How does a binder grip a surface where oily and charged groups lie side by side? The site on this DUF5348 domain-containing protein from Paenibacillaceae is built largely from strands, with hydrophobic side chains set among acidic and basic ones. The binder, a nanobody, has to cover the former without stranding the latter away from water.

Target sequence: MIGQWNKMTYDRDAACWVVQLVGGVYGLHCGEFMEIRVGDRGIPCRLELDRDWYVVMREACFYLRKKDYYQVKI

Starting nanobody: QVQLQESGGGLVQPGGSLTLSCAASGYTDGIVFMGWFRQAPGKENEGVAAIFVKIGYITYADSVKGRFTISRDNAKDTVYLRMNSLKPEDTAIYYCASLRYHRSTGSRTRYWGQGTQVTVSS

A model of the two together, with the target as the first chain:
């Protein structure tokens, strides 16, 4: 069964990443726990901020690009 | 549908230890993660530690690595946060949080406890 993915984008006015949900927009905090889509899989991760935003997962981390959007489960 | 109840907070001296617990009750099938957030006075909420239950992935905020340990009792739907070497900076309200996936609808719901105060002061 395919789970629902939600669009995560950077909100420059709020200076944080936000997730589009059915009932509204959820602003993410530093340390947020989520699943982020890589290919066709959802990878558990933690959202962090140190100079720039990045996600930390079991075997990797990568910086988020503010011009891009990501698919997450939150 | 899911209720989260924290316990174990309190006043402790720097260098001391506390163990928080969070019991989940109600319809607990489909839990994606259980974990802890904290909010210090005048600060934004921040994630502290979580267990993603399917694959057993455990993650910690950098500020607590090596000092805090999260664990889960699968039989009781309970997670624990063992906090050692506590610092005044760890003073906060600690909230248990969980994300539940509903297979029948594909929807997700995030649940929060009411919080438990941890104060680290001499």

Numbering runs sequentially along each chain rather than by an antibody scheme. All structures and binding outcomes here are computed estimates, and none has been measured. Each variant is made from the current lead and compared with it.

What does L99->Y in CDR3 do to the starting design?

Result: The variant is predicted to bind more weakly and is dropped. Binder L99 rests against target I74, a natural pairing of aliphatic side chains. With tyrosine the complex cannot be modelled reliably, perhaps because a rigid ring with a polar tip fits this spot poorly.

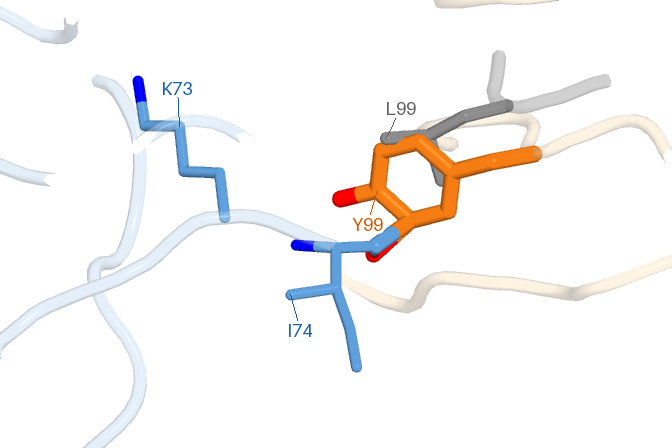
L99->Y beside target K73 and I74, with the old side chain gray, the new one orange and target residues blue. These views use one predicted model apiece and draw its polar contacts as dashes; the text counts only contacts that most of the models share.

How does F52->L in CDR2 fare together with Y101->D in CDR3?

Result: The pair is expected to hurt, and the starting design stays. Binder F52 covers target F33, M34 and P44, while Y101 only grazes target I2 and G3. No dependable binding geometry emerges. Leucine may cover the hydrophobic patch less fully, but the new aspartate could also be responsible.

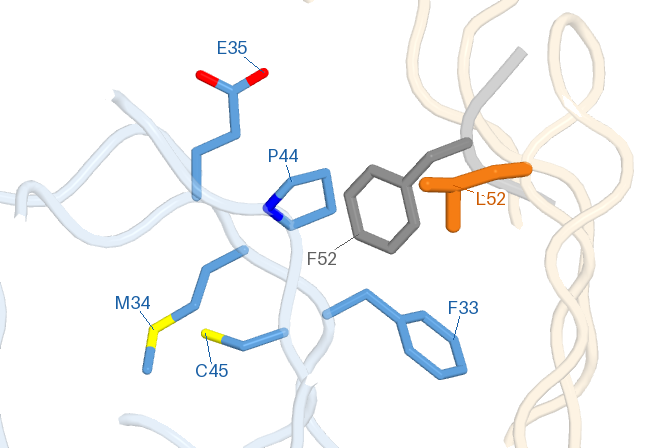
F52->L near target F33, M34 and P44.

What about D29->E in CDR1 with R108->Y in CDR3?

Result: Predicted binding is about the same, so neither is kept. Binder position 29 makes no lasting target contact with either acid. R108 lies against target K73, putting like charges together; tyrosine keeps that contact, hydrogen-bonds to K73 and reaches target G3. The contacts do not explain why this apparently better match brings no gain.

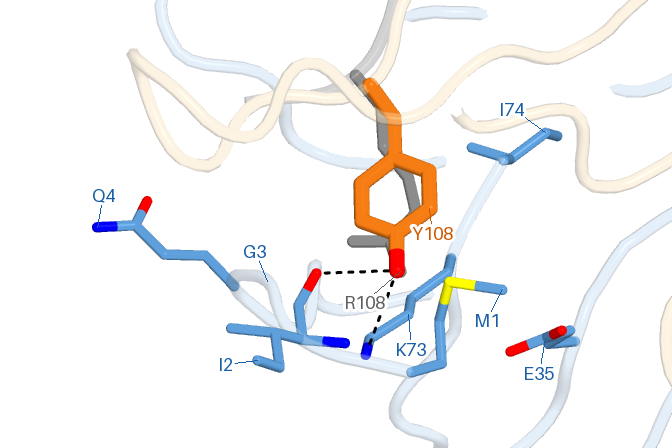
R108->Y among target G3, E35, K73 and I74.

What happens with F33->A in the binder's CDR1?

Result: This variant is predicted to bind more tightly and becomes the current lead. Alanine still touches the target's own F33. Binder A97 and R110 now meet that ring too, while T59 loses it, and binder F37 gains target H29. The smaller side chain probably lets the target's ring settle further into the binder's surface.

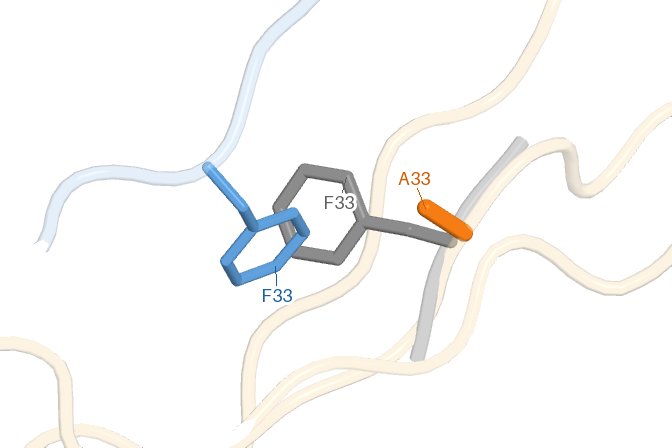
Binder F33->A facing target F33.

How does Y101->V in CDR3 fare alone?

Result: It is expected to hurt badly and is discarded. Binder Y101 merely brushes target I2 and G3, yet the valine variant has no trustworthy bound arrangement. Such faint contacts do not explain the loss, which may involve the shape of the loop.

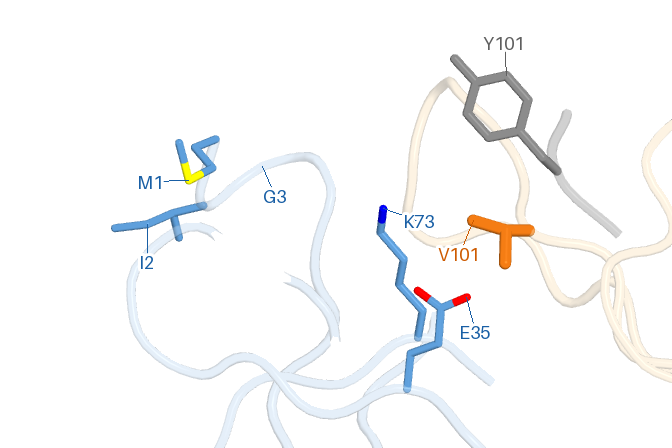
Y101->V near target I2, G3 and E35.

What follows from G106->R and T109->Y, both in CDR3?

Result: Much weaker binding is predicted, and the lead stands. Binder G106 shares a backbone hydrogen bond with target G3, and T109 lightly touches target I74. The variant cannot be placed with confidence. Losing glycine's flexibility or crowding I74 with a ring could each account for this.

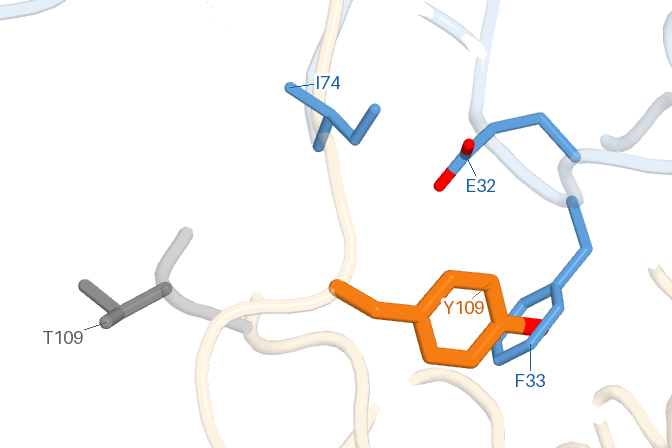
T109->Y laid onto the earlier design's pose, with target E32, F33 and I74.

And Y101->M with R110->W, in the same loop?

Result: The variant is predicted to bind far more weakly and is set aside. Binder R110 forms a salt bridge with target E32, hydrogen-bonds to the backbone of target F33 and leans on that residue. Tryptophan cannot supply the charge, and no reliable complex emerges. The marginal contact at Y101 changes too, so the cause remains uncertain.

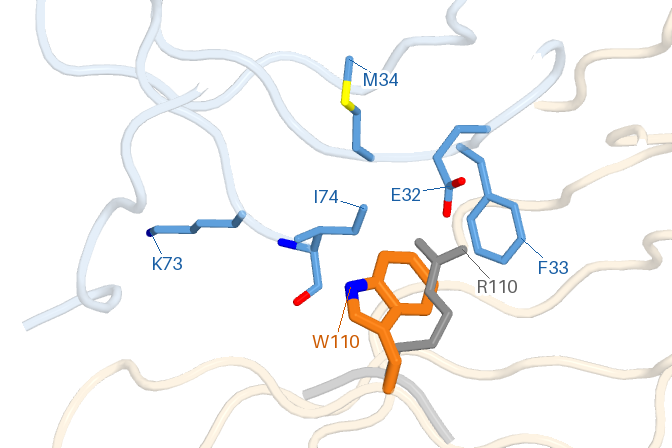
R110->W on the earlier design's pose, near target E32, F33 and I74.

What do G56->W in CDR2 and S107->Y in CDR3 bring?

Result: Expected binding hardly changes, and the lead is retained. Binder position 56 goes from skimming target R58 to hydrogen-bonding with it through the backbone, while I55 loses its equivalent bond. Position 107 gives up a faint touch on target G3. Binder Y57 gains target C45, but F37 loses target H29. The gains and losses seem to cancel.

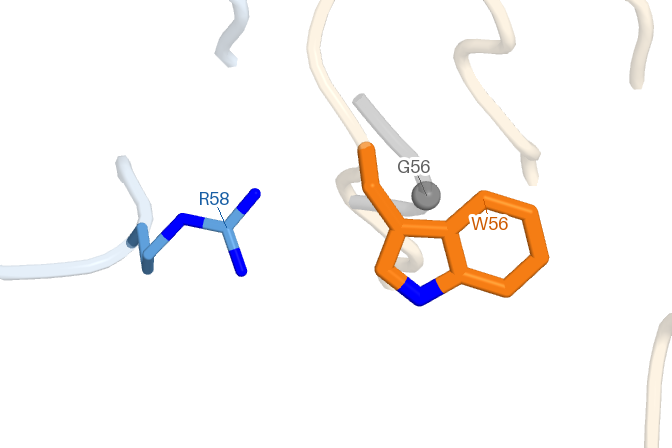
G56->W beside target R58.

How do Y57->V in CDR2 and L99->Q in CDR3 fare?

Result: Together they are expected to hurt severely, so both are dropped. Binder Y57 lies across target P44, M57 and R58 and hydrogen-bonds to the backbone of target V56; L99 meets target I74. The new complex is too uncertain to read. Valine probably spans too little surface and glutamine is a polar partner for isoleucine, though their effects cannot be separated.

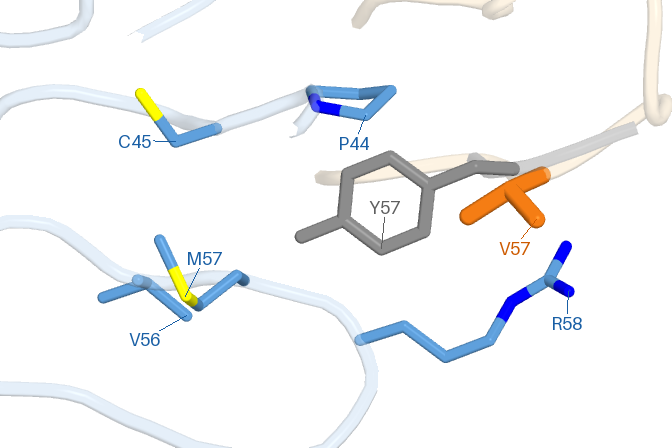
Y57->V placed on the earlier design's pose, with target P44, V56, M57 and R58.

What does G56->I in CDR2 do by itself?

Result: Far weaker binding is predicted, and the lead holds. Binder G56 makes only glancing contact with target R58, and isoleucine leaves no credible pose. Bulk alone is an unlikely cause, since the variant carrying tryptophan here was tolerated. Isoleucine's branch next to the backbone may restrict the loop's conformation.

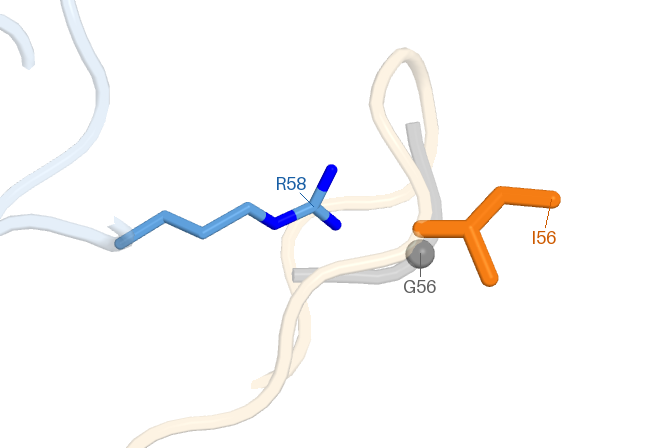
G56->I overlaid on the earlier design's pose, beside target R58.

What comes of G35->Q in CDR1 with I55->L in CDR2?

Result: The combination is expected to hurt greatly and is not kept. Binder G35 just reaches target F33, while I55 touches target P44 and makes a backbone hydrogen bond to target R58. The variant's position on the target is unresolved. Glutamine might crowd the target's ring, or leucine might reshape CDR2.

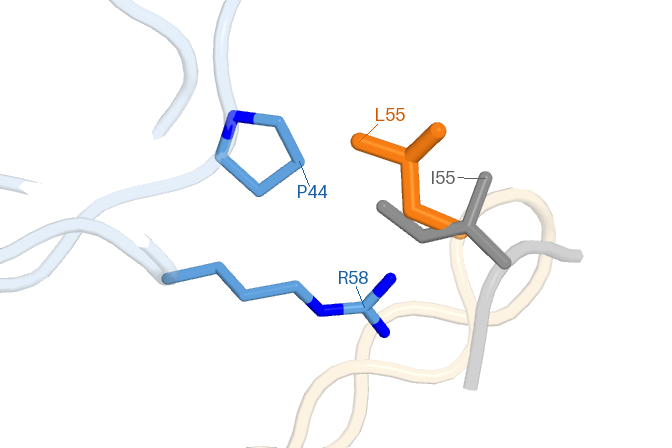
I55->L on the earlier design's pose, near target P44 and R58.

How does Y57->F in CDR2 combine with R108->Y in CDR3?

Result: The variant is predicted to bind much more tightly and takes over as the current lead. Binder F57 gives up the hydrogen bond to target V56, keeps target P44, M57 and R58, and adds C45. In the preceding lead, R108 forms a salt bridge with target E35 but sits near the like charge of K73. Tyrosine hydrogen-bonds to E35 and nestles against E35, K73 and I74, plausibly keeping a polar partner without the repulsion.

Binder G106 also gains a backbone hydrogen bond to target K73, while Y60 loses one to target R46. Neither substitution earns sole credit, and R108->Y brought no gain in its earlier pairing.

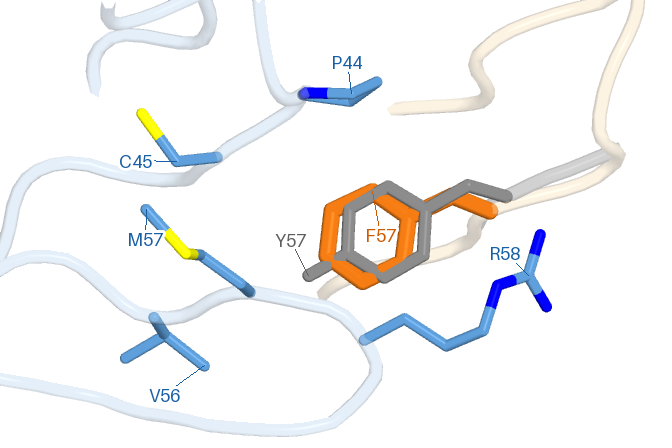
Y57->F among target P44, C45, V56, M57 and R58.

What is the effect of G56->V in CDR2 with R110->L in CDR3?

Result: Predicted binding is much weaker, so the lead stays. Binder G56 grazes target R58, and R110 now rests on target I74. No convincing complex is found. Valine branches next to the backbone as isoleucine does, so it may strain CDR2, although replacing the long, charged arginine could also contribute.

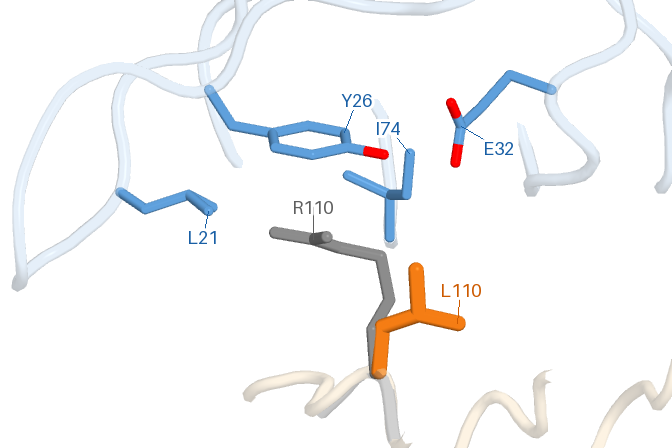
R110->L laid onto the earlier design's pose, near target Y26, E32 and I74.

What about I58->T in CDR2 with Y101->S in CDR3?

Result: The pair is expected to help, and this variant becomes the current lead. Neither binder position holds a steady target contact before or after. Elsewhere, binder I55 comes to lie against target R58, and F57 loses target C45. These shifts do not explain the gain; small polar residues may suit the loops or their exposure to water.

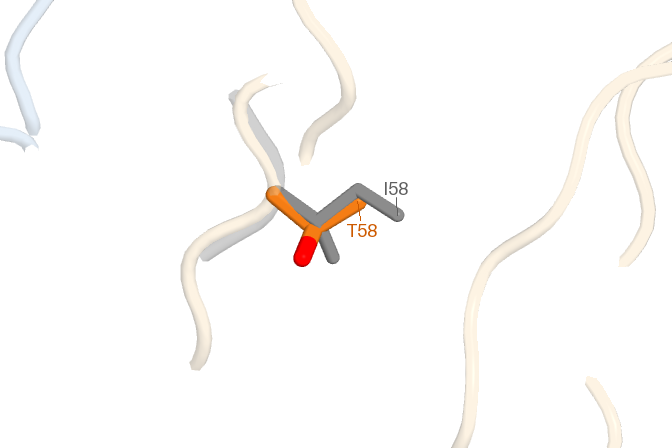
I58->T, with no target residue close enough to be drawn.

How do A33->W in CDR1 and F57->Y in CDR2 fare?

Result: This variant is predicted to bind far more weakly and is discarded. Binder W33 still touches target F33, but A97 and L99 lose that ring as T59 regains it. Y57 keeps target P44, M57 and R58 and restores the hydrogen bond to the V56 backbone. Binder Y108 gains a hydrogen bond to target K73, I55 no longer lies against target R58, and binder D62 approaches the like charge of target E48.

Tryptophan plausibly displaces the target's ring, consistent with alanine outperforming phenylalanine here, but the substitution at 57 may share the cost.

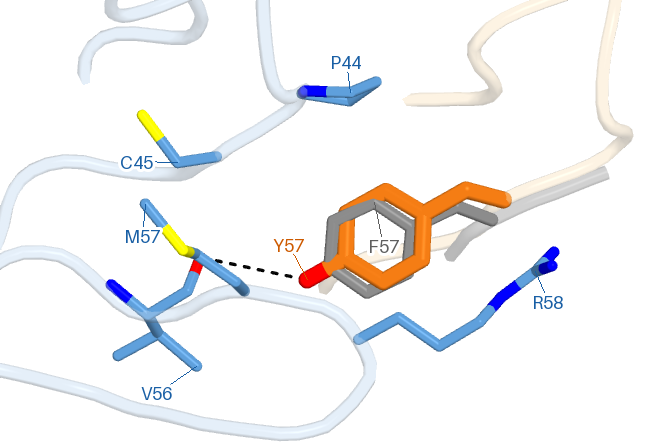
F57->Y beside target P44, V56, M57 and R58.

What does Y108->V in CDR3 do?

Result: It is expected to hurt, and the lead is unchanged. Valine keeps target K73 and I74 but loses both the hydrogen bond and the close fit to target E35. This suggests that tyrosine's reach and hydroxyl are useful here.

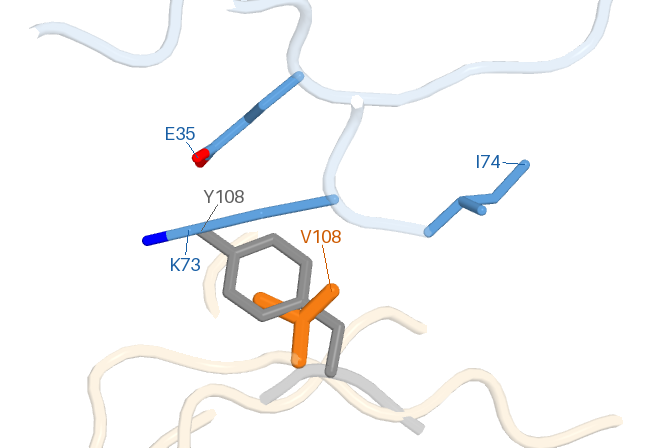
Y108->V near target E35, K73 and I74.

The best design overall carries F33->A, Y57->F, I58->T, Y101->S and R108->Y. It has a confidently modelled interface and is predicted to bind much more tightly than the start.

Final nanobody: QVQLQESGGGLVQPGGSLTLSCAASGYTDGIVAMGWFRQAPGKENEGVAAIFVKIGFTTYADSVKGRFTISRDNAKDTVYLRMNSLKPEDTAIYYCASLRSHRSTGSYTRYWGQGTQVTVSS

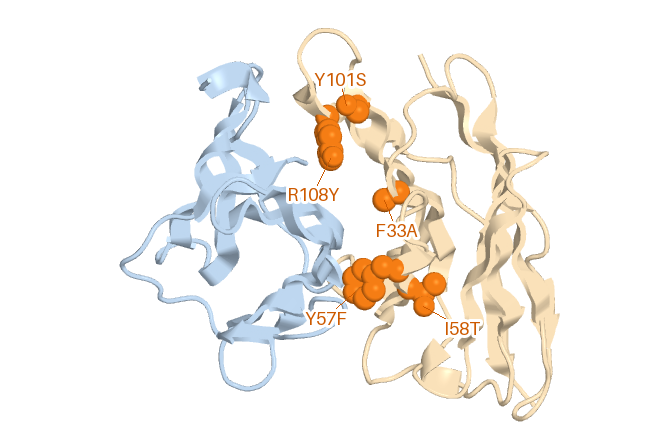
The final complex, with the target pale blue, the binder pale orange and side chains that differ from the start as orange spheres.

What does this target want from a binder? The predictions favor a roomy hydrophobic pocket for target F33, with a small residue at binder position 33 and with F37, A50, F52, A97 and L99 around the ring. They favor phenylalanine at binder 57 across target P44, M57 and R58, leucine at 99 against target I74, and tyrosine at 108 to bridge target E35, K73 and I74. The binder's framework contributes too, covering target H29 and making backbone hydrogen bonds to target C30 and R46.

The predictions disfavor large rings at binder 33, tyrosine at 99, branching next to the backbone at 56, and valine at 101 or 108. On the less certain evidence of paired substitutions, they support keeping binder G35, F52, G106 and R110, and using small polar residues at 58 and 101. Even positions with little target contact deserve care, since changing them can sharply alter predicted binding.